# Substitutions in a minibinder against an AIG2-like protein

The target is a gamma-glutamylcyclotransferase AIG2-like domain-containing protein from Gammaproteobacteria: MNRLFAYGTLCPDRENAHILGNIGGEWQKASVNGVVHTLDWGPDQGLPALVLDENAPKVSGLVFSTDKLAEHWPMLDEFEGFQYQRVKVMVEFETGEMIESWTYQMNPHAKPMQLESERT

The starting minibinder has 92 residues: MKKDIKPKPKQDGNSWEIQFVGKDEEGYEVPLAVLYIKRDENGNLKQINAAVQEEVFDNQKEVVEELVEEFVKEFEEFEKEREEVLRRALGQ

Modelled complex:
């Protein structure tokens, strides 16, 4: 599958647009059902993190498409890091067409750990 | 259970991300925890945060939490020694 739904800094004209721009591909407006949170801990603190939920309203974003994407998943996974999880989602294009895409959602399994040293 | 959990550090500017990597039921590597260490522009320690991944084997979670705590304790002791050396070199 050669599609990635982006909703944050990977999008065109955003801080990390160069990541996907260096691969090269086409962008299409799309949406998914979910809620976007702001991360409040860790290296990605302050960045948007999607929580997918079929019962939630639409979140607008962009689908990046290229047949070159398959060779870059390891790099993209490493870039996104521990606080995000790559999952499949049904995206809706403006035409109403639904298609499967990858996206990086908030990693639901990553939980902050209370350190003894944080008492300082 | 095996204590085959390995710290894998990665530096990003003033930050360090240390992944504590174990293995799943199939033997593939999986990150069990992460430790995030940030310094300011002067090299002073600003932040130490950690997280664990809950859907790893139950007994590995507690083991990795202990390893993270041990790493942090050793790191903080090293930081105290480093700060003392710098203080002597600069504060004479």
């Amino acid at each position: 599958m050669n599609r990635l739904f982006a909703y944050g800094t990977l999008c065109p004209d955003r801080e990390n647009a160069h990541i996907l721009g260096n691969i090269g591909g086409e962008w299409q407006k799309a949406s998914v059902n979910g809620v976007v949170h702001t991360l409040d801990w860790g290296p990605d603190q302050g960045l948007p993190a999607l929580v997918l939920d079929e019962n939630a309203p639409k979140v607008s974003g962009l689908v990046f498409s290229t047949d070159k994407l398959a060779e870059h998943w390891p790099m993209l996974d490493e870039f996104e890091g521990f606080q995000y999880q790559r999952v499949k989602v049904m995206v809706e294009f403006e035409t109403g067409e639904m298609i499967e895409s990858w996206t990086y959602q908030m990693n639901p399994h990553a939980k902050p750990m209370q350190l003894e040293s944080e008492r300082t | 259970m095996k204590k085959d959990i390995k710290p894998k550090p990665k530096q990003d500017g003033n930050s360090w991300e240390i992944q504590f990597v174990g293995k799943d039921e199939e033997g593939y590597e999986v990150p069990l925890a992460v430790l995030y260490i940030k310094r300011d522009e002067n090299g002073n320690l600003k932040q130490i945060n950690a997280a664990v991944q809950e859907e790893v084997f139950d007994n590995q979670k507690e083991v990795v939490e202990e390893l993270v705590e041990e790493f942090v304790k050793e790191f903080e002791e090293f930081e105290k020694e480093r700060e003392e050396v710098l203080r002597r070199a600069l504060g004479q």

The site consists largely of target loops, around W41 to P43, F82, and H109 to L115. The binder's fourth strand and the following loop run alongside the last segment: binder A50, V52 and E54 form backbone hydrogen bonds with target M113, K111 and H109, respectively. The binder's third strand covers target P43 and F82, and its helix rests against M113 and L115.

All structures and binding effects here are computed predictions, not laboratory measurements. Each design is built from and compared with the incumbent, the best design so far.

## E54Q and E65K

Would swapping the starting binder for the E54Q, E65K design be an improvement? No, it is a predicted setback.

Binder E54 originally lies against target K111, and E65 against target M113. The new design cannot be placed reliably, so its contacts are unknown. Removing a negative charge beside a lysine may hurt, but the charge reversal on the helix could also be responsible.

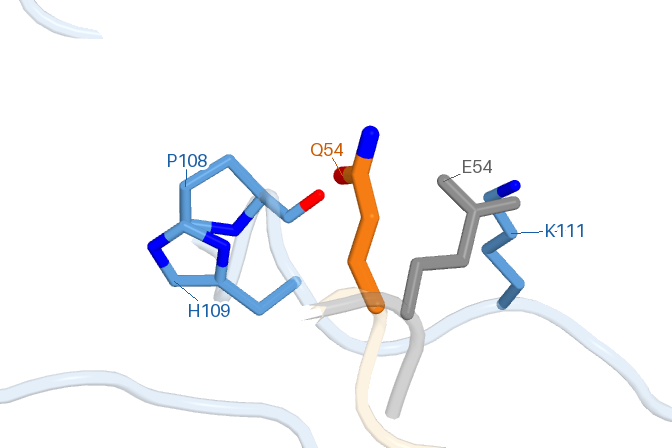
E54Q beside target P108, H109 and K111, with the old side chain gray, the new one orange and target residues blue. Throughout, dashed lines are the polar contacts of just the one model drawn; the text goes by what most predictions agree on, which may be fewer bonds.

## Q47H, A50V and V52K

After Q47H, A50V and V52K, how well is the binder expected to bind? Probably less well than before.

Binder Q47 only grazes target Q45, but A50 and V52 pair with the target backbone and both touch M113. No dependable binding arrangement emerges afterward. Extra bulk or charge may disrupt this close pairing, though no single substitution can be blamed.

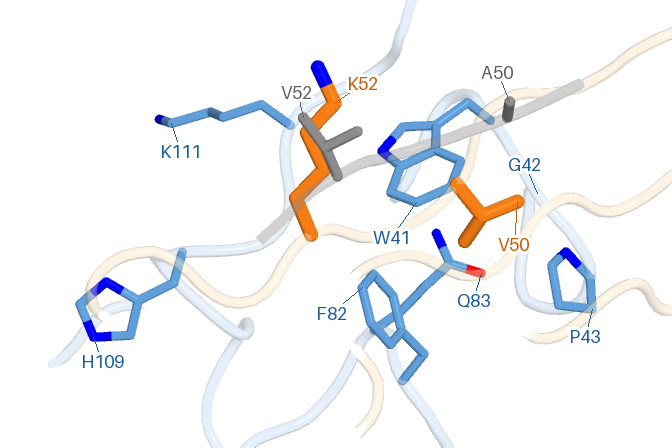
V52K and A50V laid onto the earlier pose, near target W41, F82, H109 and K111.

## Q53T

Does Q53T retain, exceed or fall short of the incumbent's predicted binding? It falls short.

On the fourth strand, binder Q53 touches target F82 and H109 and hydrogen bonds to N107. With threonine, the binder's placement becomes uncertain. The shorter side chain may give up a reach that matters in this particular sequence.

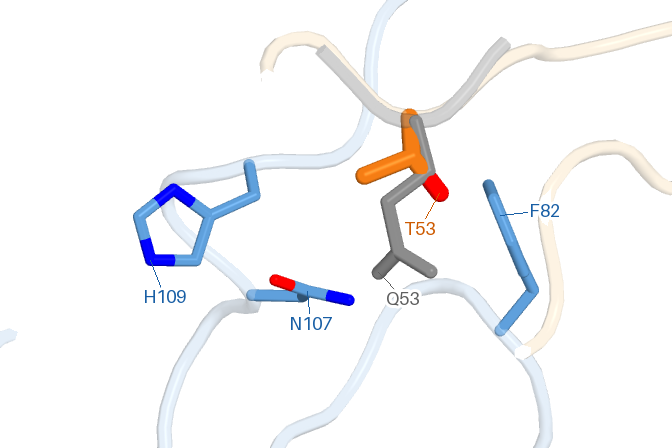
Q53T with target F82, N107 and H109.

## N49I and E76S

Say we introduce N49I and E76S: gain, loss or no real change in binding? A predicted loss.

Binder N49 skims target G42 and E118, while E76, on the helix, hydrogen bonds to target S117. This design yields no trustworthy complex, so the cause remains unresolved. The starting binder is still the incumbent.

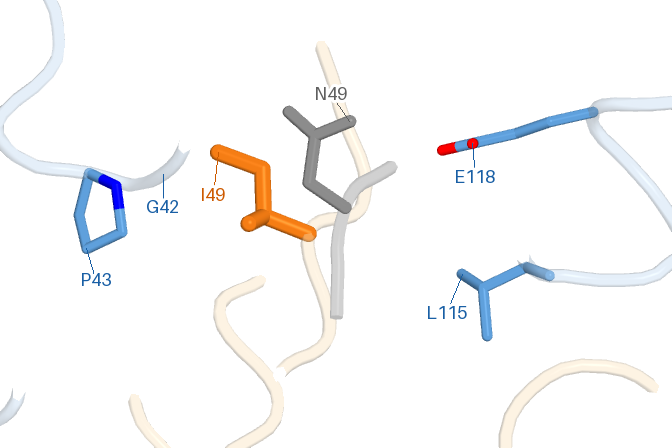
N49I near target G42, P43, L115 and E118.

## N49E and E54D

Is there any binding benefit from N49E and E54D? Yes, a predicted benefit, and both carry forward.

Binder E49 hydrogen bonds to the backbone of target G42, which asparagine only skims. D54 keeps its backbone bond to target H109, fits against that residue with an additional hydrogen bond, and forms a salt bridge with K111. The shorter acid may position its charge better, although either substitution could supply the gain. Hydrogen bonds from binder Q53 to target N107 and from E55 to H109 disappear.

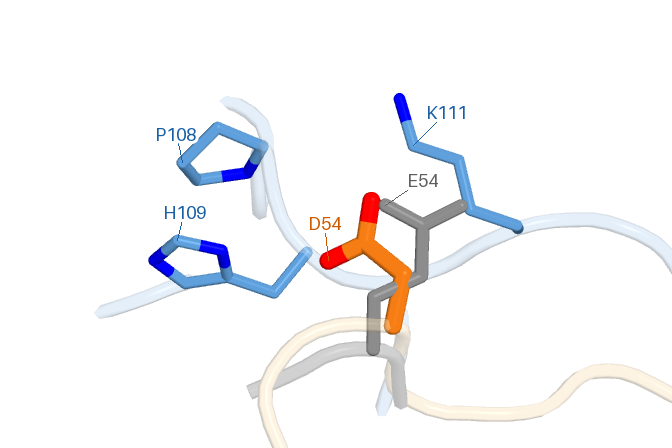
E54D with target P108, H109 and K111.

## V34L

Does V34L damage the interface? No, it is predicted to benefit binding, and this design becomes the incumbent.

On the third strand, binder V34 reaches only target F82. Leucine also reaches W41 and P43, probably filling the space among these hydrophobic rings more completely. The hydrogen bonds from binder Q53 and E55 return as well. Since it comes alone, this substitution earns the credit.

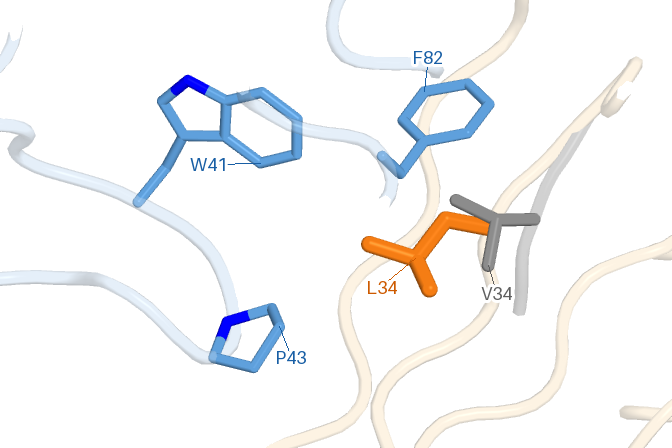
V34L among target W41, P43 and F82.

## D12E

Would replacing the incumbent with the D12E design improve predicted binding? No, it is a lateral change and is not kept.

Binder D12, on the first strand, merely brushes target P43, and glutamate finds no lasting partner. There seems to be little at stake at this edge of the interface.

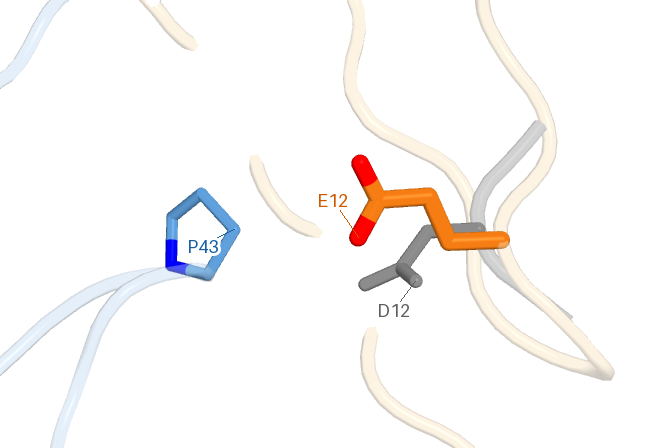
D12E near target P43.

## K10W, L32I and E65W

After K10W, L32I and E65W, how well does the modelled binder bind? Probably less well than before.

Binder W10 turns a faint contact with target E78 into a closer one, and position 32 stays marginal to target F82. W65 touches target L115 as well as M113, but binder A50, V68 and E69 all lose their packing against M113. The large indole may displace these neighbours, though its effect is not isolated.

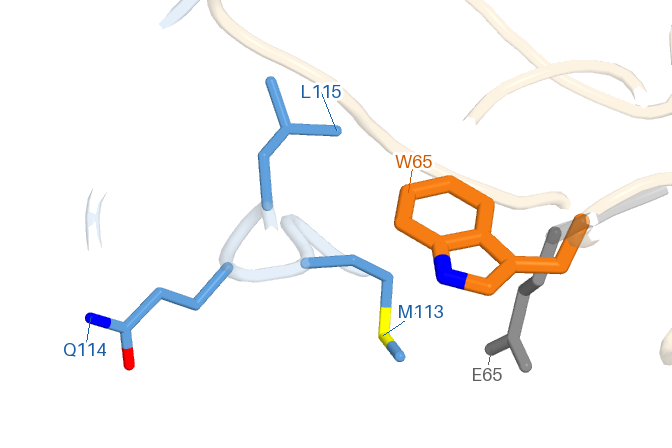
E65W with target M113, Q114 and L115.

## K10L and E55H

Does the K10L, E55H design retain, exceed or fall short of the incumbent's binding? It is predicted to retain it, so the incumbent stays.

Binder L10 settles against target P43, while H55 touches target H109 without glutamate's hydrogen bond. Binder E49 and A51 gain contact with target W41 and A110, respectively, but V72 leaves target L115. These shifts may cancel.

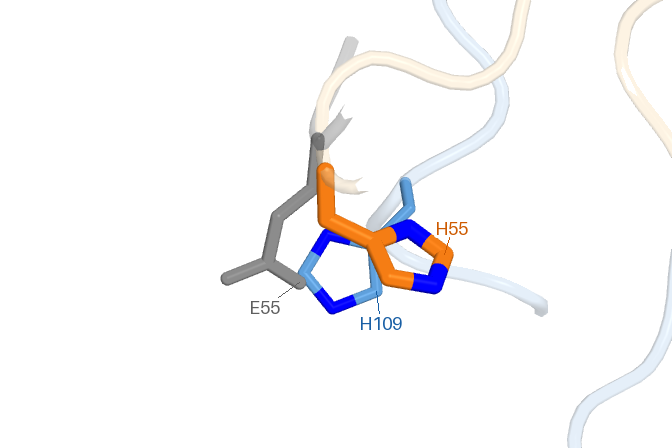
E55H beside target H109.

## P31M, Y36M and D54Q

Say we introduce P31M, Y36M and D54Q: gain, loss or no real change? A large loss of predicted binding.

The methionines keep the existing target partners, F82 for position 31 and G42 and P43 for position 36. Binder Q54 keeps the backbone bond to target H109 but loses aspartate's additional hydrogen bond and close fit there. Binder E49 and E55 lose their hydrogen bonds too. A loosened loop is a plausible cause, although the methionines may contribute.

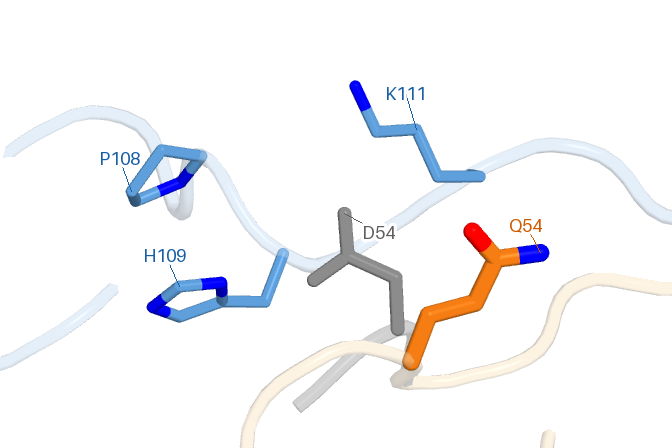
D54Q with target P108, H109 and K111.

## D12T, I48V and E49N

Is there any binding benefit from D12T, I48V and E49N? Neither benefit nor harm is predicted, and none is kept.

Binder T12 has no stable partner, V48 still meets target L115, and N49 exchanges the bond to target G42 for contact with W41. Elsewhere the binder gains contacts around target W41 and sheds some at L115. Tolerating asparagine's return suggests, without proving, that D54 matters more in the earlier N49E, E54D pair.

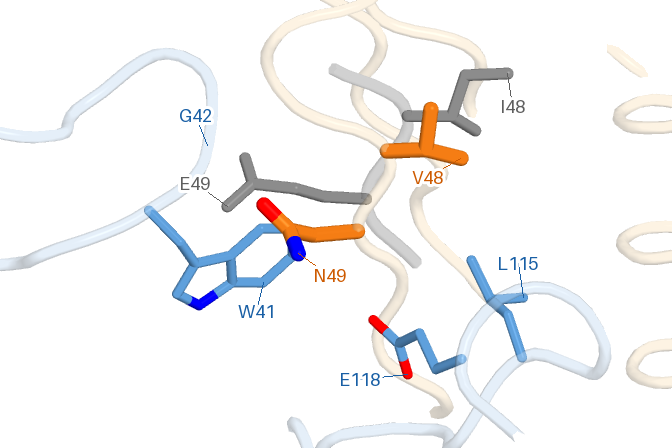
E49N and I48V near target W41, G42, L115 and E118.

## V68I and E69Y

Do V68I and E69Y damage the interface? No, predicted binding likely holds, and the incumbent stays.

Both helix positions still touch target M113, and Y69 keeps contact with target L115. Tyrosine removes a negative charge near target E116 but forfeits the hydrogen bond to its backbone, possibly an even trade. Binder E55 also loses its hydrogen bond, while E49 gains contact with target W41.

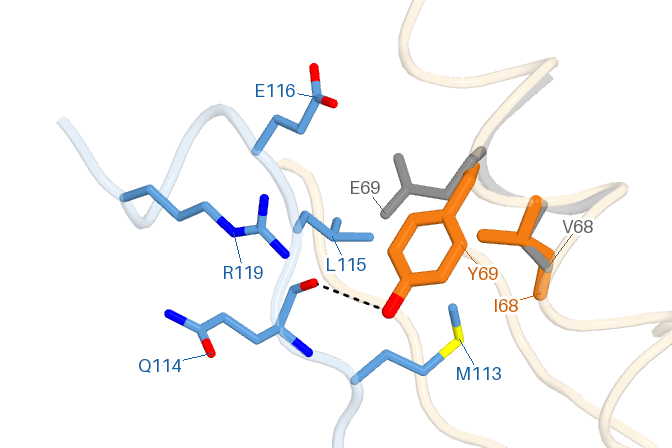
E69Y and V68I near target M113, L115 and E116.

## D54L

Would swapping the incumbent for the D54L design be an improvement? No, the computed result is a setback.

Leucine preserves the backbone bond to target H109 and the contact with K111, but loses aspartate's other interactions with H109. This lone substitution shows that the side chain matters, probably because a small acid suits a histidine and lysine better than a hydrocarbon does.

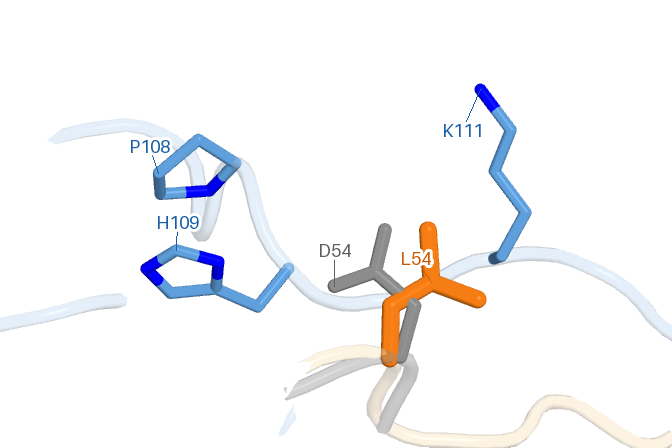
D54L with target P108, H109 and K111.

## K10N, E55D and E76R

After K10N, E55D and E76R, how well is the binder expected to bind? Probably about as well as before, so none carries forward.

Binder N10 makes no persistent contact. D55 stays against target H109 without the hydrogen bond, while R76 forms one with target S117, which the incumbent's E76 only grazes. These polar contacts may offset each other or simply matter little.

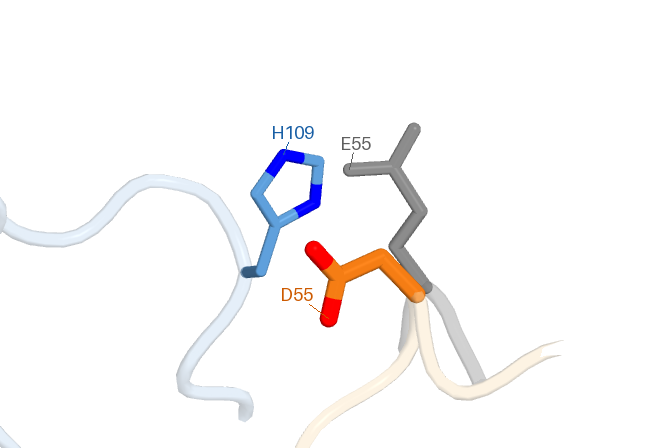
E55D beside target H109.

## Q19H, E49K and Q53T

Does the Q19H, E49K, Q53T design retain, exceed or fall short of the incumbent's predicted binding? It exceeds it, and all three substitutions carry forward.

Binder H19 loses a faint contact with target G81 and F82. K49 gives up the bond to target G42 and lies against W41, an aromatic surface that can suit lysine's long chain. Binder Y36 and Q47 also gain W41, and Q47 now bonds to the G42 backbone. T53 keeps only target F82, and binder I48 and A50 leave target L115.

Closer engagement of W41 may outweigh these losses, but no substitution is isolated. Q53T alone hurts the starting binder, so its effect may depend on its neighbours or be offset here.

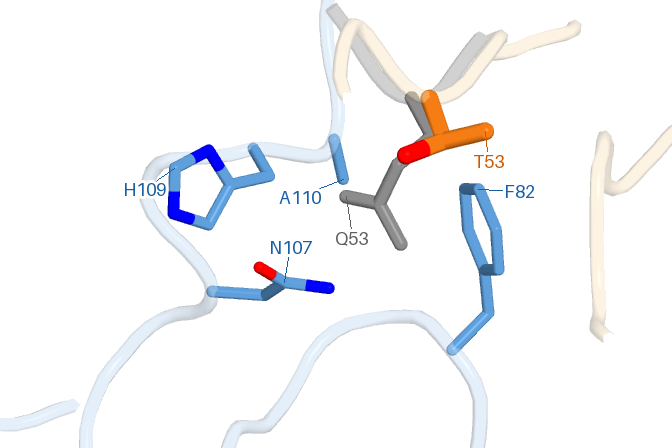
Q53T with target F82, N107, H109 and A110.

## L32P

Say we introduce L32P: gain, loss or no real change in binding? A predicted loss.

Either residue scarcely reaches target F82, yet with proline, binder P31 loses F82 and V72 loses target L115. Proline lacks a backbone NH and restricts backbone angles, so it may act indirectly by distorting the third strand.

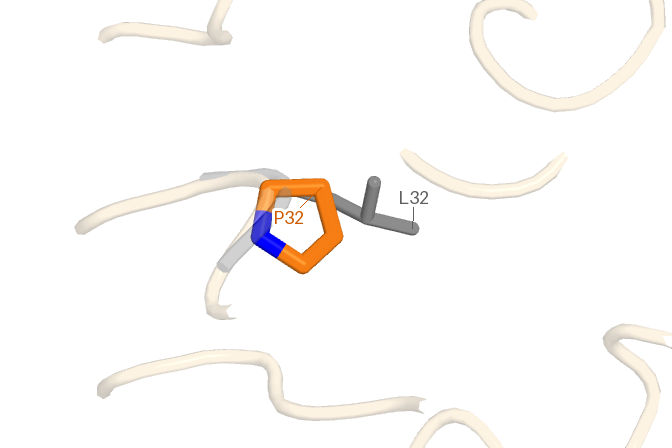
L32P, with no target residue close enough to be drawn.

## A50I, D54Q and E69K

Is there any binding benefit from A50I, D54Q and E69K? None: together they are a large predicted liability.

The binder shifts on the target. I50 pairs with the backbone of target K111 instead of M113. Q54 hydrogen bonds to target Q85 and H109 but loses the backbone pairing and the K111 salt bridge. K69 no longer holds target M113, L115 or E116, and binder E55 leaves H109. The strand appears to slip out of register, and any of the substitutions could contribute.

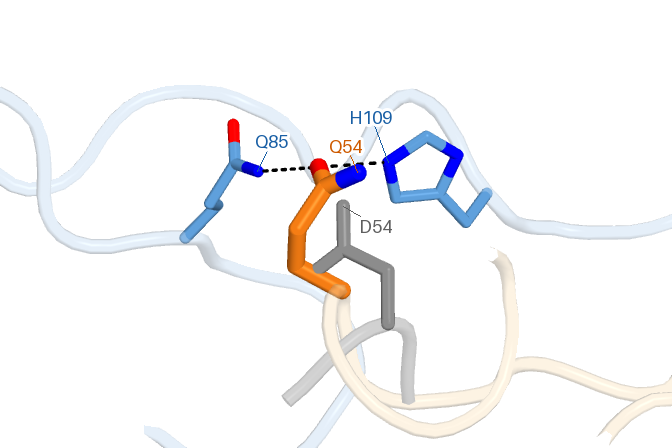
D54Q near target Q85 and H109, with the old binder laid onto the new pose.

## P31F, A33L and E55N

Do P31F, A33L and E55N damage the interface? Yes, predicted binding likely suffers.

Binder F31 reaches target G81 as well as F82, L33 remains peripheral, and N55 touches target H109 without glutamate's hydrogen bond. Binder H19 and L34 even gain contacts with target F82 and Q83, respectively. The contacts do not explain the result well, since other designs lose that hydrogen bond without harm.

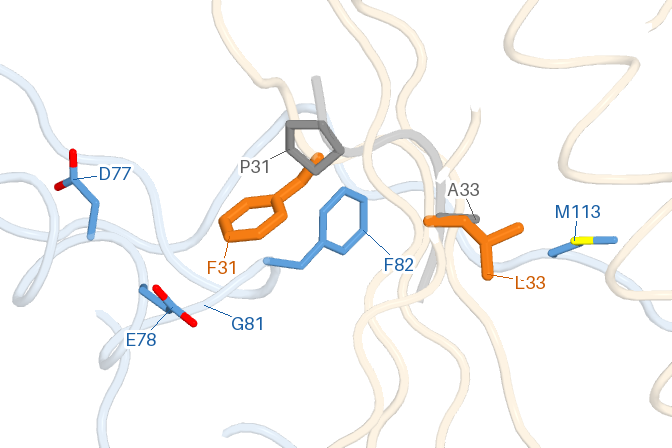
P31F and A33L near target G81, F82 and M113.

## The resulting binder

The best design overall is the one produced by Q19H, E49K and Q53T: MKKDIKPKPKQDGNSWEIHFVGKDEEGYEVPLALLYIKRDENGNLKQIKAAVTDEVFDNQKEVVEELVEEFVKEFEEFEKEREEVLRRALGQ

Relative to the start, it carries Q19H, V34L, N49K, Q53T and E54D. Its predicted binding is far better, and its interface is modelled with confidence.

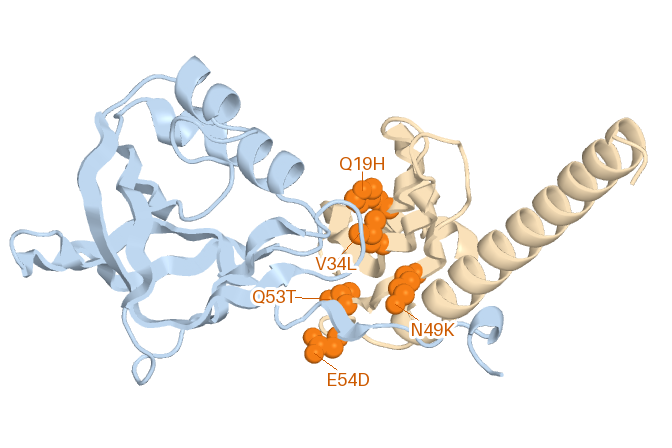
The whole final complex, with the target pale blue, the binder pale orange and side chains that differ from the start as orange spheres.

## What this target wants from a binder

The predictions favor a strand held in register, with binder positions 50, 52 and 54 paired to the backbone of target M113, K111 and H109. The better designs keep a small alanine at 50 and a nonpolar valine at 52. At 54 they carry aspartate, a short acid that can engage both H109 and K111.

They also favor good coverage of target W41, P43 and F82. Leucine at binder position 34 is the clearest single gain, with Y36, Q47, K49 and A51 sharing that surface. On the helix, binder E65, V68, E69 and V72 cover target M113 and L115, and isoleucine at 68 with tyrosine at 69 is tolerated. Binder positions 10, 12, 55 and 76 accept some variation, while the choice at 53 appears to depend on context.

The predictions argue against leucine or glutamine at binder position 54 and proline at 32. With less certainty, because these changes come in combinations, they also discourage branched residues at 50, lysine at 52, and tryptophan or lysine at 65.